# Side-chain requirements of a nanobody directed at a bacterial DUF86 protein

The site on this bacterial DUF86 domain-containing protein posed a problem of mixed chemistry. Its largely helical surface placed aliphatic and aromatic side chains among acidic, basic and amide groups, so a binder had to cover nonpolar surface while accommodating the polar groups beside it. The structures and binding outcomes described here all came from computational prediction, and none was measured.

Target sequence: MIIPLNKEVILSRIREIEKGKEKLLRFKDYSLEEFKSGENFAIAEHYLRRALEAVFDIGNHILSRIPGIRVSTYKDIALKLGEYGIIPGKFAKEVLVKMAGYRNRLVHFYAEVSIEELYYIIQNNLNDFDEYLKYIKDLLENPEKFGLTLE

Starting nanobody (VHH) sequence: QVQLQESGGGLVQAGGSLRLSCAVSGSFWGGIATGWYRQAPGKQREFVASITFNGGTEYRDSVKGRFTISRDNAKNTVYLQMNSLKPEDTAVYYCNAKERVDGDTDDYYDYWGQGTQVTVSS

Co-folded model of the target and the binder:
């Protein structure tokens, strides 16, 4: 028996992703020197981590509504979203799994994440959030296409 | 998919200079290093230079002092400035990028560009 998706939970996490991306975009016009100064790195890390966590919170919520699925890591969430057709399999394997890995580094290996690496992500990878959100919004607009229902 | 596009190759006289560029595109979340390899006809591909995100560099001994690798993270581009070029530098130069394999921190993917020809005439 498939339990309906909670649209409000998903929308709340979408807003978290959008807020995080908005905050990070403010740094896009910074030089690396400007980004290295003050508390910019800490602020950017905070919002990037929260946006990444919200991505996987959405994924976990969706998968929890499908009988028989058990996930224990963000990597599992990414792979299952692709396997069950919630997002395209190519995006799951080539992008979302990597986002899971990066979030794991931010949480468990923060001393190894450099200011330059975070600056690179801000400059080059923020559109990956947009692509993810495109797929989630399509799910919310057409849940029956995915064998799901909304509450 | 991560894609690498080289540019800046050409024909140059010995003692001259060229600057190679490697533009990285696609979702490159686990980047470790980007660098250059080269291959002359009939020879094995050989390491030339690499740079990590923190700016750590390594060079093949035969190019130290003549070649400089640098990175522009805002443009997602790595450069190889090649000065004091010699005929033995003639080769196809390949951009390479290394990215952490998903789910395994000890392994990495290698990505390769199509190559750009550098020819140094005597």
């Amino acid at each position: 028996m498939i339990i309906p998706l909670n649209k409000e939970v998903i929308l709340s996490r979408i807003r978290e992703i959008e807020k995080g991306k908005e905050k990070l975009l403010r740094f896009k016009d910074y030089s690396l020197e400007e980004f290295k100064s003050g508390e910019n790195f800490a602020i950017a890390e905070h919002y990037l981590r929260r946006a990444l966590e919200a991505v996987f919170d959405i994924g976990n919520h969706i998968l929890s509504r499908i009988p028989g699925i058990r996930v224990s890591t963000y990597k599992d969430i990414a792979l299952k979203l692709g396997e069950y057709g919630i997002i395209p399999g190519k995006f799951a394997k080539e992008v979302l799994v990597k986002m899971a890995g990066y979030r794991n580094r931010l949480v468990h290996f923060y001393a190894e994440v450099s200011i330059e690496e975070l600056y690179y992500i801000i400059q080059n990878n923020l559109n990956d959030f947009d692509e993810y959100l495109k797929y989630i919004k399509d799910l919310l607009e057409n849940p029956e296409k995915f064998g799901l229902t909304l509450e | 998919q991560v894609q690498l596009q080289e540019s800046g190759g050409g024909l140059v006289q010995a003692g001259g200079s060229l600057r190679l560029s490697c533009a990285v595109s696609g979702s490159f979340w686990g980047g470790i290093a980007t660098g250059w390899y080269r291959q002359a006809p009939g020879k094995q591909r050989e390491f030339v230079a690499s740079i990590t995100f923190n700016g750590g560099t390594e060079y093949r001994d035969s190019v130290k002092g003549r070649f400089t690798i640098s990175r522009d993270n805002a443009k997602n581009t790595v450069y190889l400035q090649m000065n004091s070029l010699k005929p033995e530098d003639t080769a196809v130069y390949y951009c390479n990028a290394k990215e952490r394999v998903d789910g395994d921190t000890d392994d990495y993917y290698d990505y390769w560009g199509q190559g750009t020809q550098v020819t140094v005439s005597s």

Residues were numbered sequentially along each chain, without an antibody numbering scheme. All changes were made in the binder, and residues of the target are labelled as such. Each candidate was compared with its parent sequence, the best design available at that point.

## 1. S27V/F53R

With the starting sequence as the baseline, S27V/F53R sharply lowered predicted affinity. In the parent, S27 of CDR1 lay against target V95 and hydrogen-bonded to target D128, with a backbone hydrogen bond to target K98. F53 of CDR2 rested on target E117 and Y120. The candidate could not be placed reliably on the target. Losing either the hydroxyl or the aromatic ring may have been responsible, and both changes were dropped.

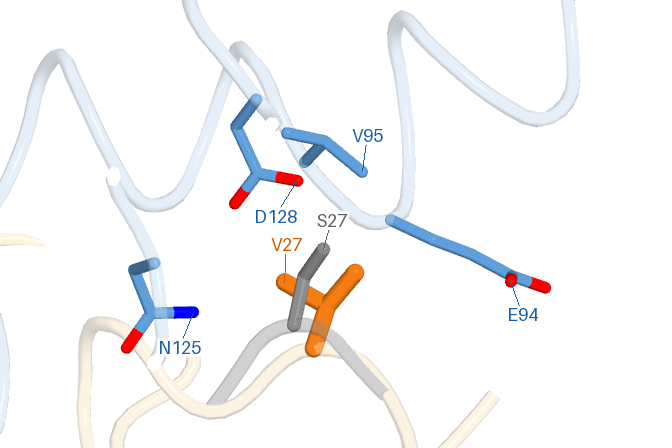
S27V is shown near target E94, V95, N125 and D128, with the old side chain gray, the new one orange and target residues blue. Each close-up shows one of several predicted models, with close polar atoms joined by dashes; only those that persist from model to model count as bonds in the text.

## 2. D102N/Y111A

The binder bearing D102N/Y111A was predicted to engage the target less tightly than the parent sequence. In CDR3, N102 settled against target K75 and V97, which the aspartate had only grazed, while A111 gave up the tyrosine's hydrogen bond to target K98. The lost bond or the lost negative charge may have outweighed the added packing, and the parent was retained.

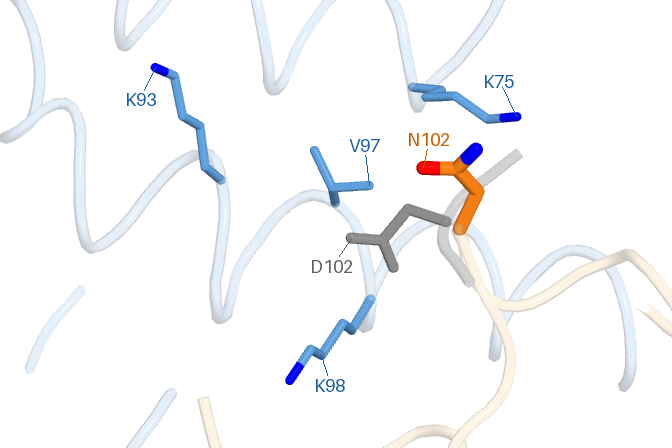
D102N is shown with target K75, K93, V97 and K98.

## 3. W29L/R100V

The modelled affinity conferred by W29L/R100V trailed that of the parent by a wide margin. W29 of CDR1 had nestled among target L48, L52, K98, M99, Y102, I121, N125 and F129 and hydrogen-bonded to target D128. R100 of CDR3 had lain against the like-charged target R105. No dependable complex emerged. Leucine lacks both the breadth and the NH donor of an indole, a plausible cause, although R100V could also have contributed.

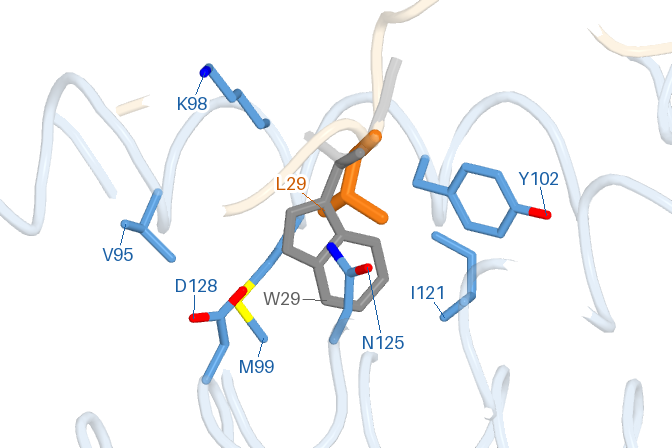
W29L is shown with the variant laid onto the earlier design's pose, among target residues including M99, Y102, I121 and D128.

## 4. R100Y/G103F

Applied to the parent sequence, R100Y/G103F strongly disfavored binding in the prediction. Y100 removed the like-charge pairing with target R105 but scarcely reached that residue. In the same loop, F103 lay across target G101, Y102 and R105, where glycine had made no lasting contact. These seemingly useful shifts did not explain the loss, and the candidate was set aside.

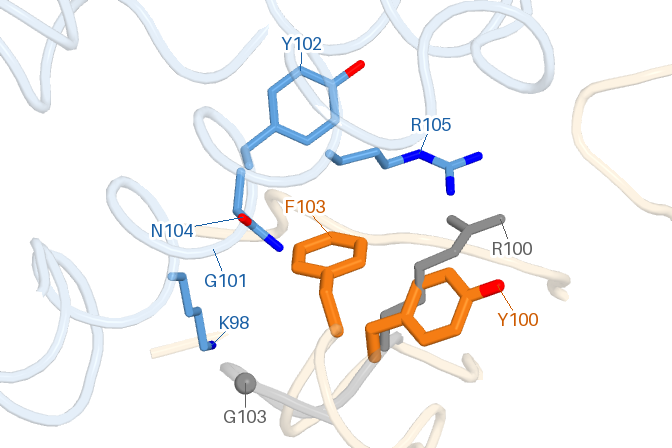
G103F and R100Y are shown with the old binder laid onto the new pose, beside target K98, G101, Y102, N104 and R105.

## 5. E99Q/D102S

E99Q/D102S was flagged for a large predicted loss of affinity. E99 of CDR3 had formed a salt bridge with target K98, whereas D102 had only brushed target K75 and V97. The candidate's binding mode was too uncertain to interpret. Removing two carboxylates near target lysines may have cost electrostatic attraction, but the changes were not separated.

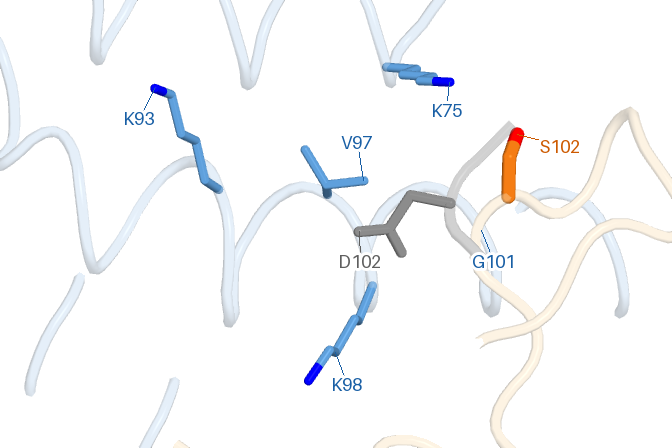
D102S is shown with target K75, K93, V97, K98 and G101.

## 6. F28M

Relative to the parent sequence, F28M raised predicted affinity. This CDR1 phenylalanine had leaned on target Y120, whereas methionine made only glancing contact with target Y120, I121 and N125. Binder F53 also lost its contact with target E117. Added packing therefore did not account for the gain, though a flexible side chain may have fitted more easily than a rigid ring. F28M was carried forward.

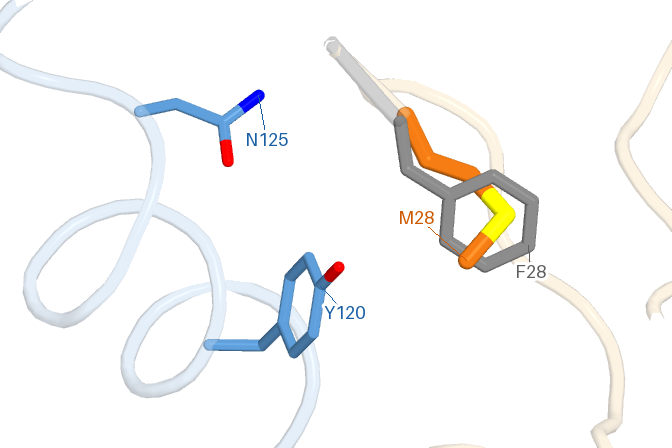
F28M is shown with target Y120 and N125.

## 7. S27D

The binder bearing S27D was expected to engage the target far less tightly than its F28M parent. Aspartate lay against target N125 and D128, but lost the serine's contact with target V95 and its hydrogen bonds to target K98 and D128. Binder F53 regained contact with target E117. Replacing a small hydrogen-bond donor with a larger, negative group beside a carboxylate probably caused the loss. Serine was kept.

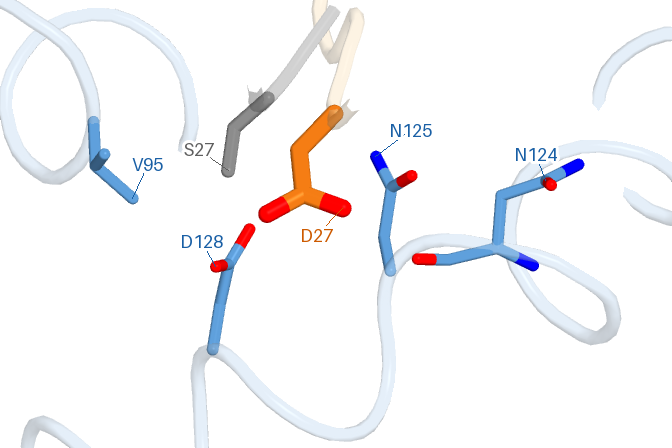
S27D is shown with target V95, N124, N125 and D128.

## 8. F53I/G103Y

The computed affinity conferred by F53I/G103Y exceeded that of the parent. I53 contacted target E117 as well as Y120, whereas the parent's phenylalanine had reached only the latter. Y103 covered target G101, Y102 and R105, which glycine had not engaged. Meanwhile, binder R100 lost its packing against target R105 and a salt bridge to target E117. Either new side chain could have supplied the benefit, and both joined F28M in the parent sequence.

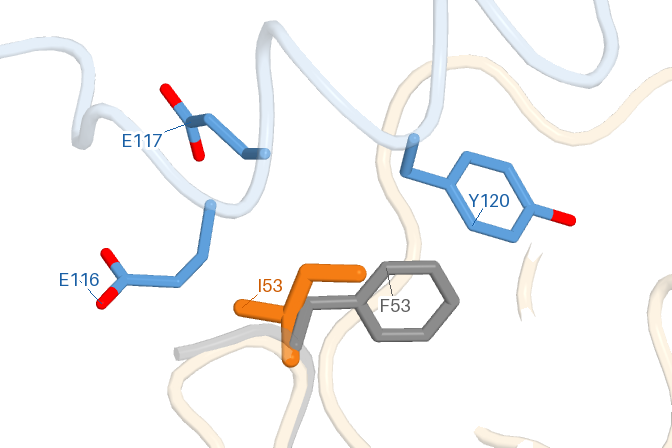
F53I is shown with target E116, E117 and Y120.

## 9. S27N/Y103F

Applied to this parent, S27N/Y103F was predicted to disfavor binding severely. N27 preserved the serine's contacts and added packing against target D128. F103 stayed on target G101 and R105 but left target Y102, and binder framework residue N73 lost contact with target Q123. Extra bulk at binder position 27 or the missing hydroxyl at 103 may have been responsible.

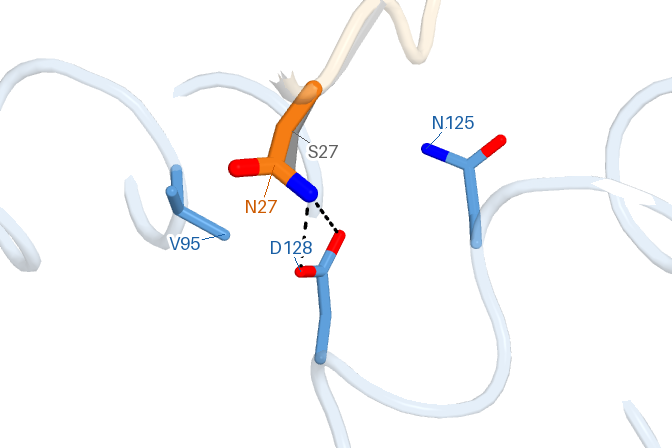
S27N is shown with target V95, N125 and D128.

## 10. S27N/D104Y

For S27N/D104Y, the prediction signalled a large loss of affinity. N27 again kept the serine's interactions. In CDR3, Y104 hydrogen-bonded to target N104, where the aspartate had lacked a stable partner. Binder Y111 gained a hydrogen bond to target K98, while binder Y103 slipped off target G101. Its presence in two unfavorable candidates cast suspicion on S27N, although it was never tested alone.

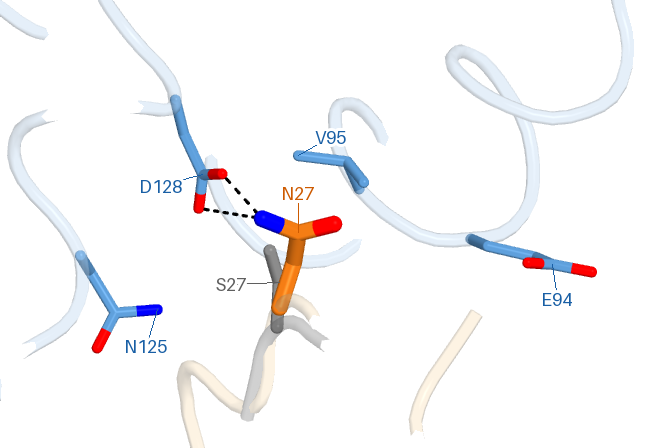
S27N is shown with target E94, V95, N125 and D128.

## 11. S27D

With the F28M/F53I/G103Y parent as the baseline, S27D greatly lowered modelled affinity. The backbone hydrogen bond to target K98 survived, but contact with target V95 disappeared, and a like-charge approach replaced the bond to target D128. Binder Q1 lost its hold on target E94, as did binder N73 on target Q123 and N124. New contacts from I53 to target E116, and from binder Y109 and Y111 to target K98, did not compensate. Aspartate was thus disfavored in both backgrounds.

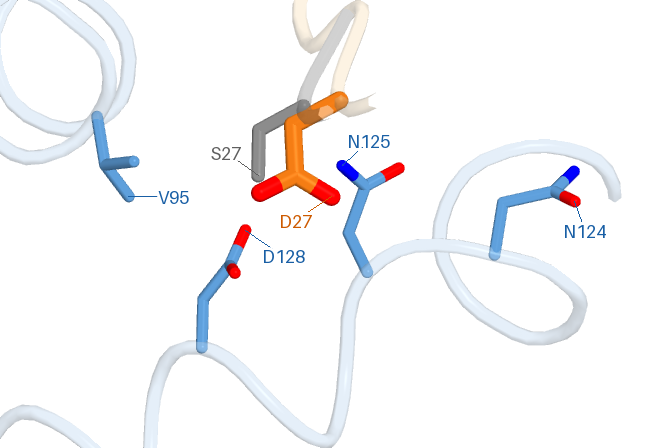
S27D is shown beside target V95, N124, N125 and D128.

## 12. W29G/N54G

The binder bearing W29G/N54G was predicted to hold the target much more weakly than the parent did. The changes removed the indole from its largely hydrophobic pocket and the CDR2 asparagine that had hydrogen-bonded to target S114. No trustworthy arrangement of the two proteins was found. As with leucine at binder position 29, an underfilled pocket was a likely but unisolated cause.

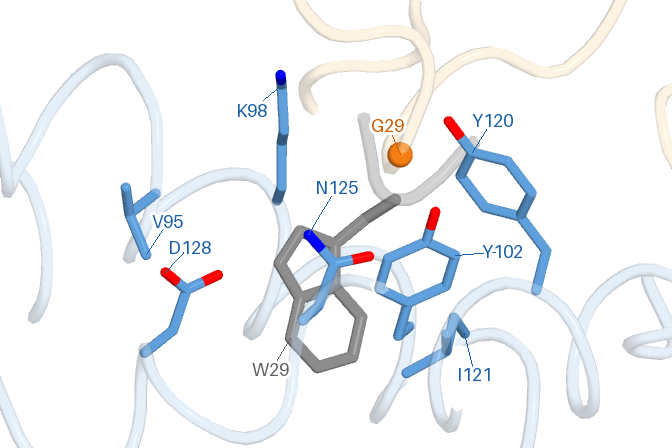
W29G is shown among target residues including K98, Y102, I121, N125 and D128.

## 13. E99D/Y111W

The predicted affinity conferred by E99D/Y111W fell far short of the parent's. The shorter D99 kept the salt bridge to target K98 but no longer lay against that lysine, and W111 lost the tyrosine's faint contact with it. Elsewhere, binder S27 gained a hydrogen bond to target N125, framework contacts shifted around target Y120 and Q123, and binder R100 no longer approached target R105. Glutamate's reach may have mattered along with its charge, though the bulkier tryptophan could equally have been at fault.

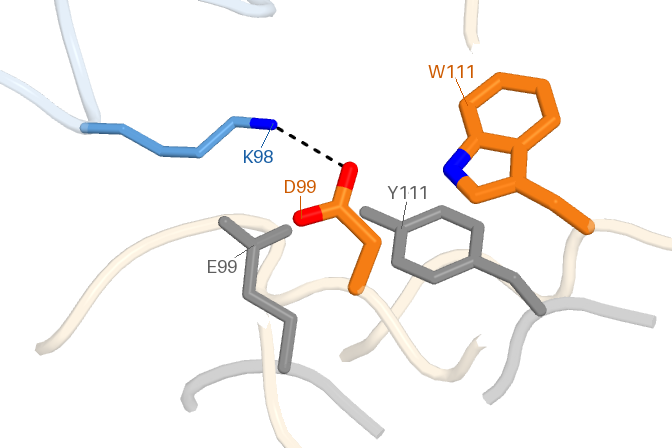
E99D and Y111W are shown with target K98.

## 14. M28I

Applied to the parent sequence, M28I was roughly neutral for predicted binding. Methionine had skimmed target Y120 and N125, whereas I28 made a backbone hydrogen bond to target N125. Binder Y111 also gained a hydrogen bond to target K98. The position appeared to accept either nonaromatic hydrophobic residue, suggesting that flexibility was not essential. Methionine was retained.

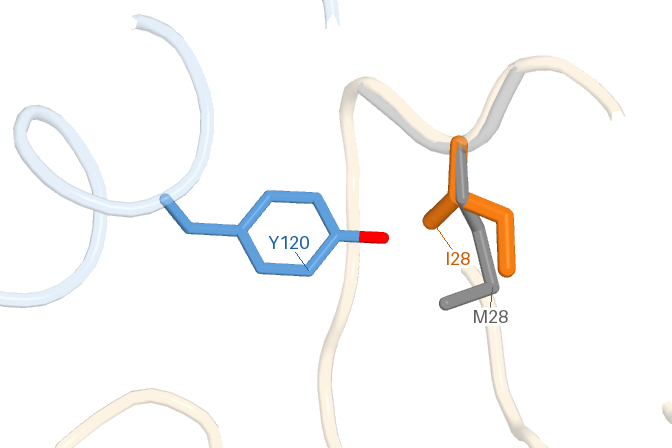
M28I is shown with target Y120.

## 15. S27Y/Y103N

S27Y/Y103N was flagged for a steep drop in computed affinity. Y27 rested on target V95 and D128 but made neither of the serine's hydrogen bonds. N103 only brushed target G101, N104 and R105, giving up the tyrosine's packing, and binder N73 lost contact with target Q123. Both changes removed interactions, so either could have driven the loss.

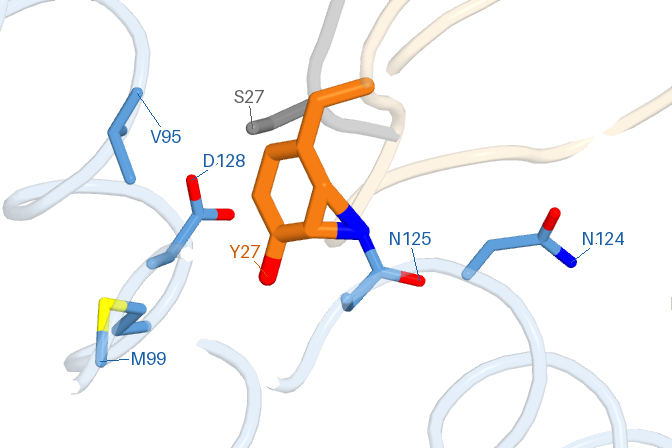
S27Y is shown with target V95, M99, N124, N125 and D128.

## The resulting design and the target's preferences

The best design overall carried F28M/F53I/G103Y. It was predicted to bind better than the starting nanobody, and its interface was modelled with confidence.

Final sequence: QVQLQESGGGLVQAGGSLRLSCAVSGSMWGGIATGWYRQAPGKQREFVASITINGGTEYRDSVKGRFTISRDNAKNTVYLQMNSLKPEDTAVYYCNAKERVDYDTDDYYDYWGQGTQVTVSS

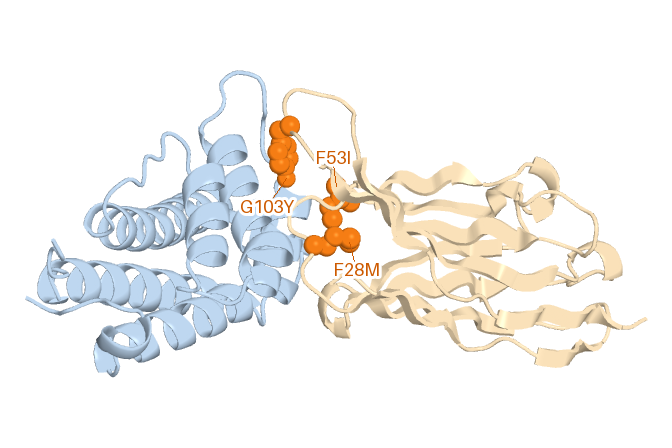
The whole final complex is shown with the target pale blue, the binder pale orange and the side chains of F28M, F53I and G103Y as orange spheres.

The predictions favored an interface centered on CDR1, with W29 filling the hydrophobic pocket and both it and the small, neutral S27 hydrogen-bonding to target D128. Between them, methionine was preferred to phenylalanine, and isoleucine served about as well as methionine. At the edges, the favored binder paired E99 with target K98, set an aliphatic I53 against target E117 and Y120, and laid an aromatic Y103 over target G101, Y102 and R105. The benefit of I53 and Y103 was shown only as a pair. Binder N54 and framework residues Q1, N73 and N76 supplied further hydrogen bonds.

The clearest feature to avoid was a carboxylate at binder position 27. Paired changes also argued, less directly, against other larger residues there, smaller residues at position 29, and a shortened or neutralized side chain at position 99. Added contacts at the periphery did not by themselves ensure stronger predicted binding.